# Mutating a minibinder against MtbC1

The target was the methanogenic corrinoid protein MtbC1 from Myxococcota.

Target sequence: MTPALAQLRERYLRAQLAGDRREAVRLLLEDGLGSGAQIDELQVHVIRAAQDEIGRLWQLNRVSIAQEHMATAISHLSLAALFERATPKPPLDERVLLACVEGELHELPARMVADALELEGFDVRYLGANVPTRDLVAAVQDERPDLIGLSVTMSFNLPALRTAVARVREVSDRPMFIGGHATRWSPGLARELDVTQVGDAELVATARRLVGVEP

Starting binder: MRITFDELAEEIAALMEVDVDDIREVLREVFPSMGIPVESGDTEYDLSDADIDEIREHVTWYYHYIWRPRNER

Predicted starting complex, target first:
């Protein structure tokens, strides 16, 4: 991360904590993009990094749960603003259904996955956080995806992941992938569940391979 | 860092400004989900700074979104 991006992140974080939605977005579009920063650099080094710092401050009781909620809303607004500036690759005609498992409230990482896949040409059906398993199954049946992704961040949501995989398998033969930090606390889980585990760096290549599209 | 269960609960509770008994309760739910055993308050752990950060994250989320709603109704 460059010193300029670090300074931008600090100003962005101040805007987030102040609840200043317009200033947060202005910083990204004018001072970020307008100064030549790339969208992925702003996503990772400004938006994600600032949100991680908000979480840290919350854990240290230096910001309230209300401030954390307000900052999270600004992070989603910011991602949307940057997404509108990006040019997607041509459509692949491959549909991905993506959800956070039941109980999983960490939406921002899953939203970033959804945005990245959509920019690569996938038809993304993103369901958001805390998707009840019954409704996930219904969505799989209704949307008929080529690929299904499940996000789990907190280890206490791993039972919901196991249930979700089992129930989706009752109605779909399509490949599934999982992501999120919780999988570190259960090594071998992806193999046990017969799903593919993805990290950020391998996301697009893995998704393309799972649906049979050239890298 | 070597730290006991009770010492960790005390540090987290002090940081969050909540009752340490509540944090002990939360850790007894969270640690098994992370594969971390709890036998007693004296159980000793050798935890990196990164491990402690992830434990605090899990505890903070569980406390606010699961424990408090269950215990404040």
């Amino acid at each position: 991360m460059t010193p300029a991006l670090a300074q931008l992140r600090e100003r962005y974080l101040r805007a987030q904590l102040a609840g200043d939605r317009r200033e947060a977005v202005r910083l990204l579009l004018e001072d970020g993009l307008g100064s030549g920063a790339q969208i992925d650099e702003l996503q990772v080094h400004v938006i994600r990094a600032a949100q991680d710092e908000i979480g840290r401050l919350w854990q240290l009781n230096r910001v309230s749960i209300a401030q954390e909620h307000m900052a999270t809303a600004i992070s989603h607004l910011s991602l949307a603003a940057l997404f509108e500036r990006a040019t997607p690759k041509p459509p692949l005609d491959e549909r991905v259904l993506l959800a956070c498992v039941e109980g999983e409230l960490h939406e921002l990482p899953a939203r970033m996955v959804a945005d990245a896949l959509e920019l690569e040409g996938f038809d993304v059906r993103y369901l958001g956080a805390n998707v009840p398993t019954r409704d996930l199954v219904a969505a799989v049946q209704d949307e008929r995806p080529d690929l299904i992704g499940l996000s789990v961040t907190m280890s206490f949501n791993l039972p919901a992941l196991r249930t979700a995989v089992a129930r989706v398998r009752e109605v779909s033969d399509r490949p599934m992938f999982i992501g999120g930090h919780a999988t570190r606390w259960s090594p071998g889980l992806a193999r046990e569940l017969d799903v593919t585990q993805v990290g950020d760096a391998e996301l697009v290549a893995t998704a393309r391979r799972l649906v049979g599209v050239e890298p | 860092m070597r730290i006991t269960f009770d010492e960790l609960a005390e540090e987290i509770a002090a940081l969050m400004e909540v009752d340490v008994d509540d944090i002990r309760e939360v850790l007894r739910e969270v640690f098994p989900s992370m594969g971390i055993p709890v036998e007693s308050g004296d159980t000793e752990y050798d935890l990196s700074d990164a491990d402690i950060d992830e434990i605090r994250e899990h505890v903070t989320w569980y406390y606010h979104y699961i424990w408090r709603p269950r215990n404040e109704r």

All structures and outcomes below were computed predictions, not measurements.

## 1. Glu57Asp/Trp61Phe/His64Glu

On the binder's third helix, Glu57 touched target Met154, His64 met target Trp58 and Ile65, and Trp61 lay among target Trp58, Leu105 and Met154, hydrogen-bonding to His106. Given these mutations, the binder was predicted to bind about as before, so the start remained the running best. Asp57 and Glu64 lost some packing, while Phe61 gave up the hydrogen bond but reached target Phe156, perhaps compensating.

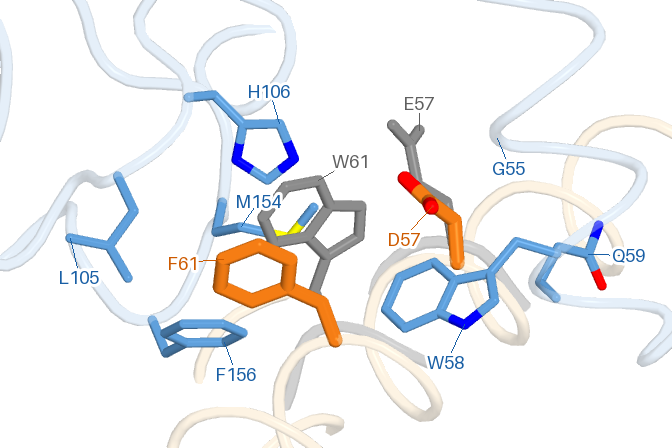
Trp61Phe and Glu57Asp near target Trp58, His106 and Met154, with old side chains gray, new ones orange and target residues blue. Dashes in these pictures mark polar contacts in a single prediction; the text follows the consensus of the predictions, so the two can differ.

## 2. Val30Asn/His64Phe/Tyr65Ala

Binder Val30 grazed target Ser155 and Phe156, His64 met target Trp58, and Tyr65 lay against target Trp58 and Leu105, hydrogen-bonding to His69. The candidate was predicted to be strongly affinity-lowering. It could not be placed reliably on the target, so contacts offered no explanation.

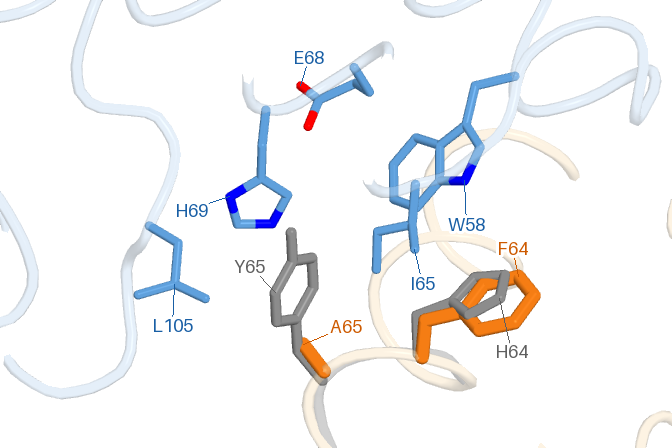
Tyr65Ala and His64Phe, laid onto the earlier pose, near target Trp58, Ile65 and His69.

## 3. Thr60Val/Tyr65Glu

Binder Thr60 touched target Trp58 and Gln59, and Tyr65 bonded to target His69. The mutations undermined the modelled interaction. Val60 kept its neighbours, but Glu65 retained only target Leu105, which binder Trp61 no longer touched. The lost tyrosine contacts were a plausible cost.

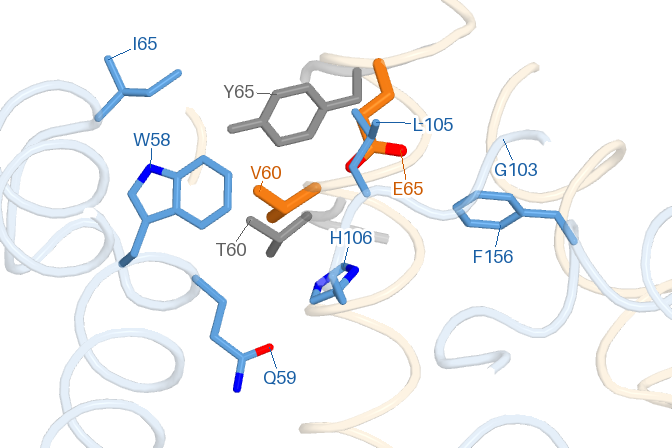
Tyr65Glu and Thr60Val beside target Trp58, Gln59 and Leu105.

## 4. Ser33Leu/His58Gln

Binder Ser33, on the second helix, and His58, on the third, both hydrogen-bonded to target Ser155. If tested, this candidate was expected to fall far behind the running best. Gln58 bonded to the target backbone at Thr153 and Ser155 but left Phe156. Leu33 reached target Pro159, though its hydrocarbon side chain could not replace serine's hydrogen bond, a possible penalty.

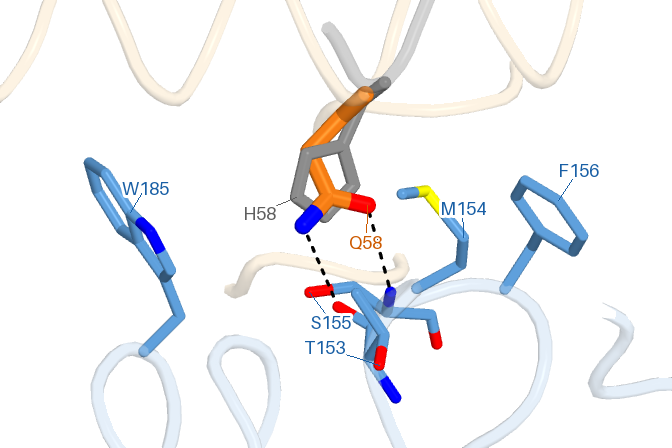
His58Gln beside target Thr153, Met154 and Ser155.

## 5. His58Ser/Tyr62Ile

Binder His58 and Tyr62 both rested on target Phe156. With these mutations introduced, binding was predicted to weaken sharply. No dependable complex emerged, leaving it conjectural whether the smaller side chains covered that ring too poorly.

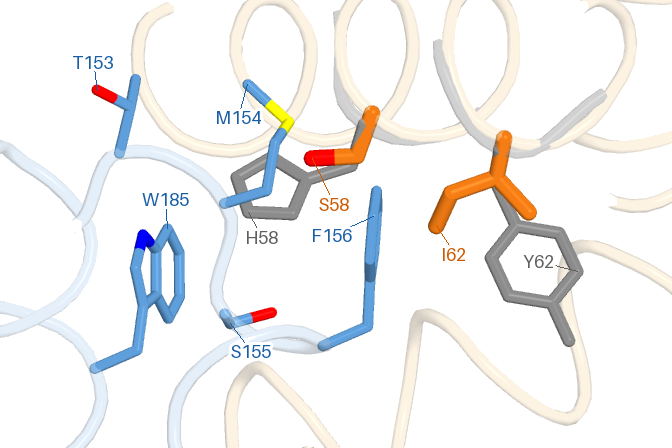
His58Ser and Tyr62Ile, laid onto the earlier pose, near target Ser155 and Phe156.

## 6. Ile36Trp/Thr60His

Binder Ile36, in a loop, brushed target Trp185, and Thr60 touched target Trp58 and Gln59. The modelled mutant complex appeared far less stable than the running best. Trp36 packed against target Trp185, and His60 bonded to target Trp58's backbone. Binder Ile66 left target Phe156, but contacts mostly grew and did not explain the decline.

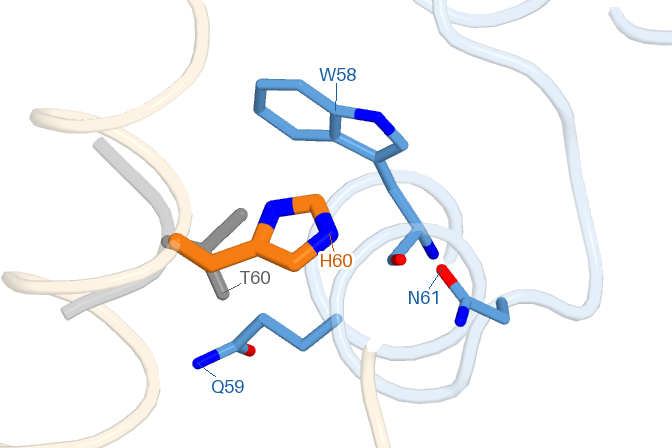
Thr60His beside target Trp58, Gln59 and Asn61.

## 7. Met34Val/Trp61Tyr

Binder Met34 touched target Trp185, while Trp61 met target Trp58 and bonded to His106. Given these mutations, the binder was predicted to bind worse. Val34 kept its partner. Tyr61 bonded instead to target Leu105's backbone and exchanged Trp58 for Phe156, with no clear cause for the loss.

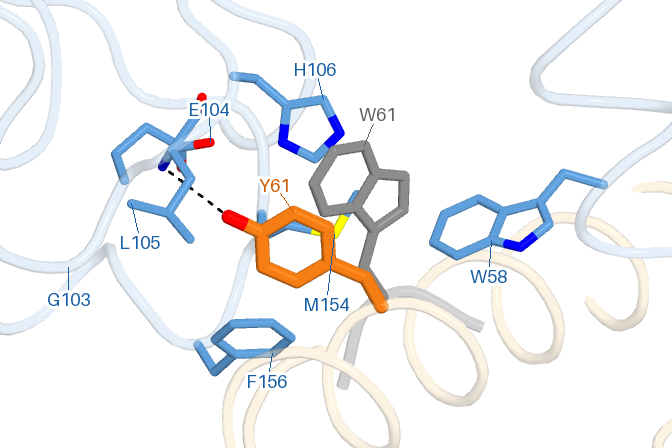
Trp61Tyr among target Trp58, Leu105 and His106.

## 8. Ser33Tyr/His58Leu/Thr60Lys

Binder Ser33 and His58 bonded to target Ser155, and Thr60 touched target Trp58. The candidate was computed to be affinity-lowering. Lys60 hydrogen-bonded to target Asn61 and the Trp58 backbone, but Tyr33 and Leu58 offered only packing. Losing the bonds to target Ser155 probably outweighed the gains.

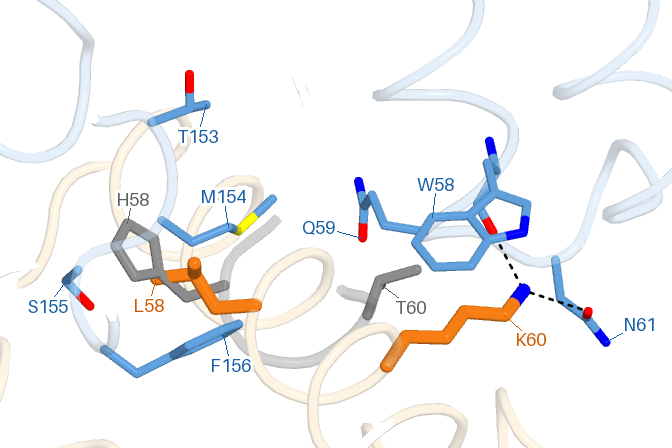
His58Leu and Thr60Lys with target Trp58, Asn61 and Ser155.

## 9. Glu54Asp/His58Asn

Binder Glu54 formed a salt bridge with target Arg184 and bonded to Trp185, while His58 bonded to target Ser155. The mutations reinforced the predicted interaction, and this candidate became the running best.

Asp54 kept its partners and added a hydrogen bond to target His181. Asn58 preserved the bond to target Ser155's backbone, which binder Ser33 now also engaged, and binder Asp51 gained a salt bridge with target Arg184. Shorter polar side chains may have seated the helix better, although neither mutation was tried alone.

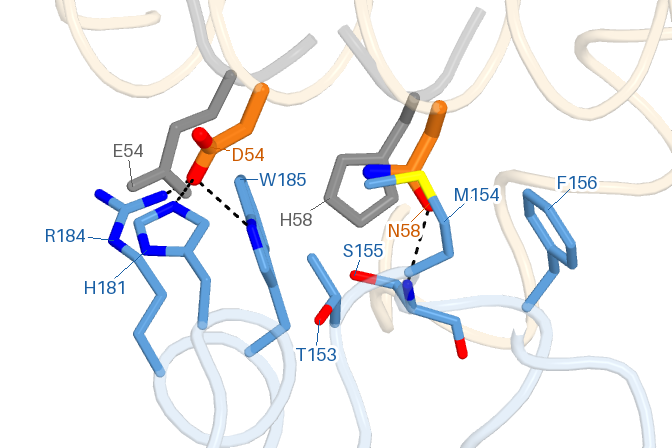
His58Asn and Glu54Asp with target Ser155, His181, Arg184 and Trp185.

## 10. Asp51Leu/Trp61His/Tyr62Val

Binder Asp51 paired with target Arg184, Trp61 bonded to target His106, and Tyr62 rested on target Phe156. The candidate was expected to finish far behind the running best. Uncharged Leu51 lost the salt bridge and His61 the hydrogen bond, while Val62 kept its partner. Binder Ser33 also lost its bonds to the target backbone, so several polar losses probably combined.

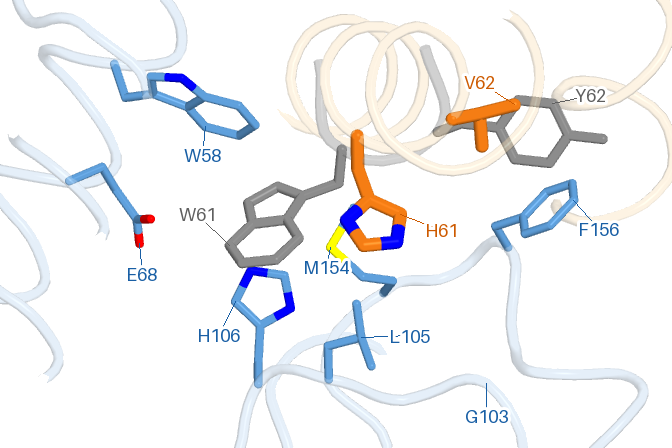
Trp61His and Tyr62Val near target His106, Met154 and Phe156.

## 11. Asp53Gln/Tyr62Val

Binder Asp53 scarcely reached target Gln59, and Tyr62 lay against target Phe156. With these mutations, predicted binding weakened greatly. Gln53 met target Arg56. Val62 still touched target Phe156, but binder Asn58 no longer did, and binder Ser33 released the target backbone. The tyrosine ring may have supported this whole patch.

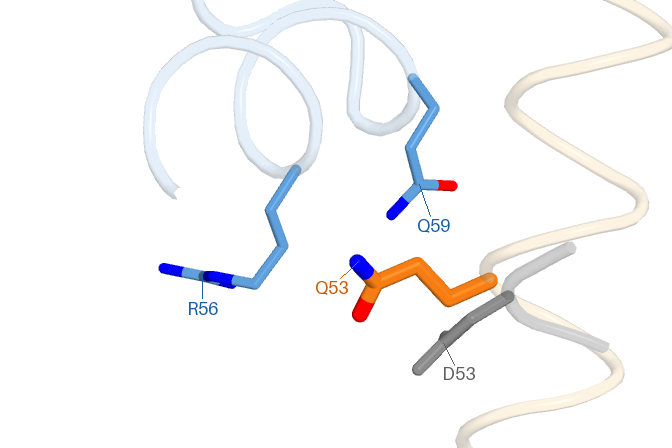
Asp53Gln beside target Arg56 and Gln59.

## 12. Asp51Gln/Glu57Tyr/Ile66Phe

Binder Asp51 paired with target Arg184, Glu57 contacted target Gln59 and Met154, and Ile66 touched target Phe156. The computed complex appeared less stable than the running best. Tyr57 bonded to target His106 and Phe66 kept its partner, but Gln51 disengaged. The missing salt bridge, with binder Ser33's lost hydrogen bonds, likely contributed.

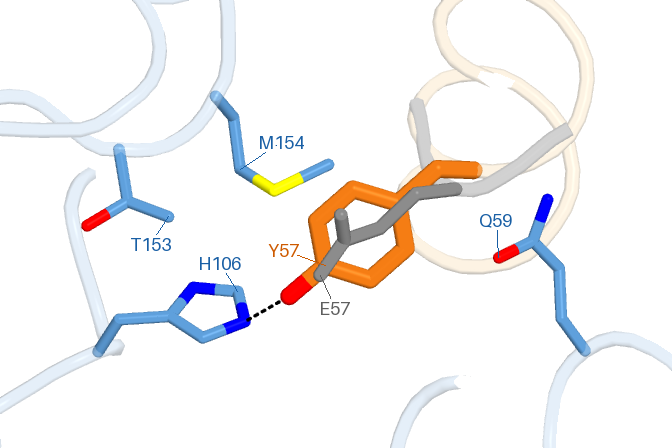
Glu57Tyr near target Gln59, His106 and Met154.

## 13. Glu17Lys/Glu57Val/Asn58Leu

Binder loop residue Glu17 grazed target Asn61, Glu57 touched target Met154, and Asn58 bonded to target Ser155's backbone. So mutated, the binder was predicted to bind far worse. Lys17 stayed peripheral, and Val57 touched only target Gln59. Leu58 lay against target Met154 and Phe156 but, as in candidate 8, lacked the hydrogen bond, suggesting that packing was no substitute.

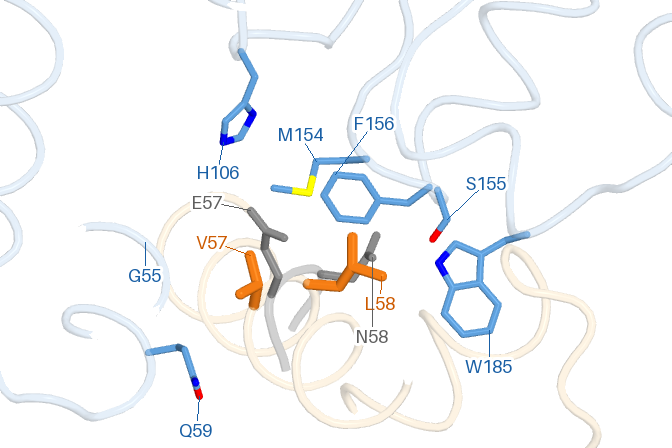
Asn58Leu and Glu57Val with target Gln59, Met154 and Ser155.

## 14. Glu57Asp/Asn58Leu/Tyr65Trp

Binder Glu57, Asn58 and Tyr65 hydrogen-bonded to target Gln59, Ser155 and His69, respectively. The prediction classed this candidate as strongly affinity-lowering. Its binding position was uncertain, so suspicion of Leu58 rested only on earlier candidates.

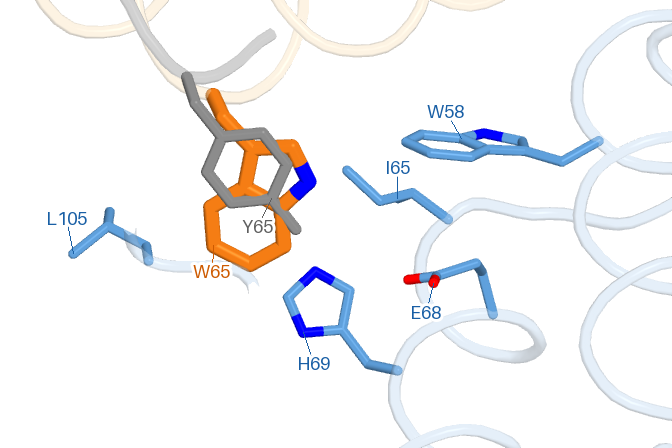
Tyr65Trp with target Trp58, His69 and Leu105.

## 15. Asp51Gln/Asp54Ser/Tyr65Arg

Binder Asp51 and Asp54 paired with target Arg184, and Tyr65 bonded to target His69. The mutations severely undermined the modelled interaction. Gln51 and Ser54 merely touched target Trp185, and Arg65 kept only target Leu105. Depriving the target's arginine of its acidic partners was probably costly.

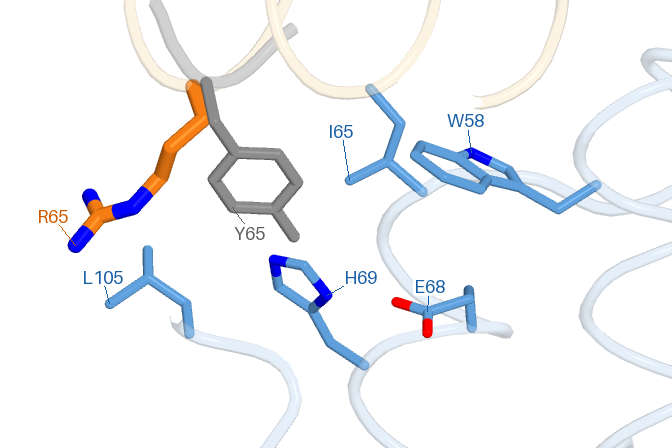
Tyr65Arg near target Trp58, His69 and Leu105.

## 16. Arg56Leu/His64Met/Tyr65Lys

Binder Arg56 touched target Gln59, while His64 and Tyr65 both met target Trp58 and Ile65. The candidate was expected to trail the running best by a wide margin. Leu56 kept its partner, Met64 made no lasting contact, and Lys65 retained only target Leu105. Uncovering target Trp58 and Ile65 without new bonds may have been responsible.

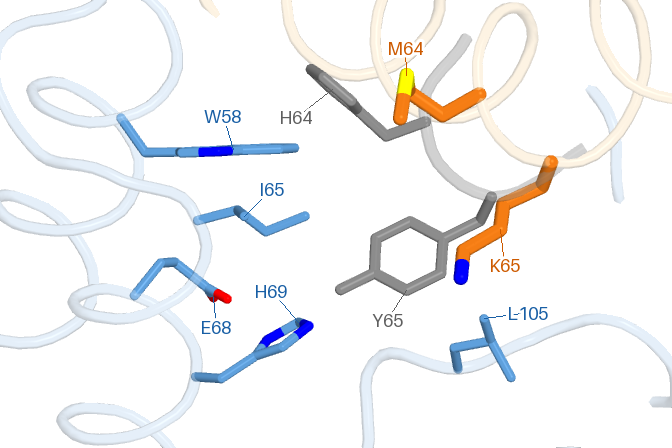
Tyr65Lys and His64Met near target Trp58, Ile65 and Leu105.

## 17. Asp53Glu/Trp61Thr/Tyr65Gln

Binder Asp53 grazed target Gln59, while Trp61 and Tyr65 packed against target Trp58 and bonded to target His106 and His69, respectively. With these mutations introduced, binding was predicted to improve, and the candidate became the running best.

Glu53 met target Arg56, and Thr61 touched target Met154 and Phe156. Gln65 kept target Leu105 and hydrogen-bonded to the Gly103 backbone, which glutamate, arginine and lysine had not done. Binder Arg56 also bonded to target Gln59. These gains may have offset the lost aromatic contacts, though no mutation could be credited individually.

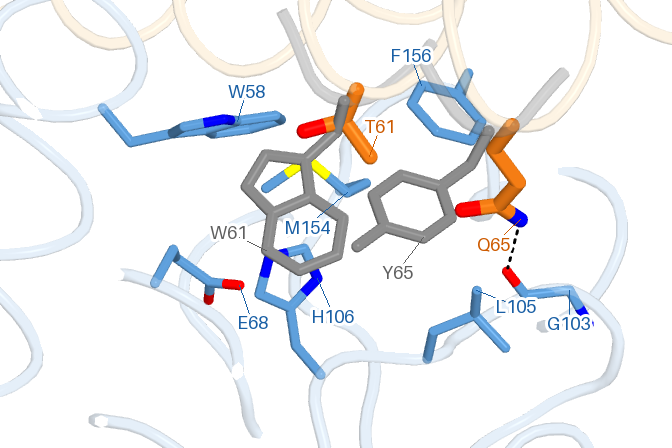
Trp61Thr and Tyr65Gln with target Gly103, Leu105, Met154 and Phe156.

## The overall best

Candidate 17 carried Asp53Glu/Glu54Asp/His58Asn/Trp61Thr/Tyr65Gln. It was predicted to bind far better than the start, through a confidently modelled interface.

Final binder: MRITFDELAEEIAALMEVDVDDIREVLREVFPSMGIPVESGDTEYDLSDADIEDIRENVTTYYHQIWRPRNER

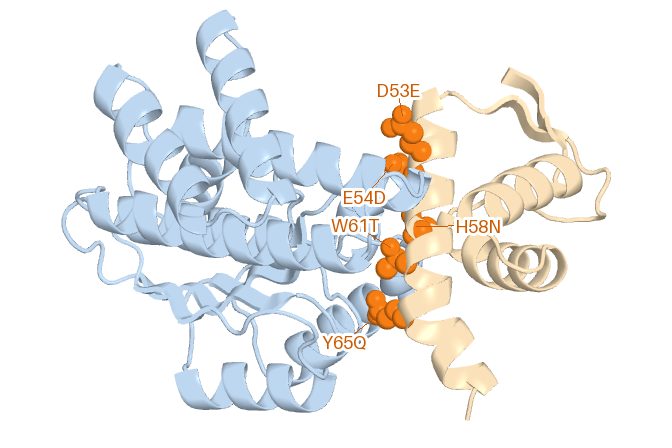
The final complex, with the target pale blue, the binder pale orange and side chains differing from the start as orange spheres.

## What the predictions favored

The binder's third helix carried most of the interface. The predictions favored aspartates at binder positions 51 and 54, facing target Arg184 and Trp185, with hydrophobic support from binder Met34 and Ile36. Around target Ser155 and Phe156, they favored compact hydrogen-bonding residues, binder Ser33 and Asn58, alongside packing from binder Tyr62 and Ile66. Aromatic rings were dispensable at binder positions 61 and 65 when threonine and glutamine arrived together with Glu53.

The choices to avoid, all inferred from combined mutations, were neutralizing binder position 51, enlarging Ser33, placing leucine at 58, shrinking Tyr62 to a branched aliphatic residue, and putting a charge at 65. Added packing generally did not rescue predicted binding once the polar links to target Ser155 or Arg184 were disturbed.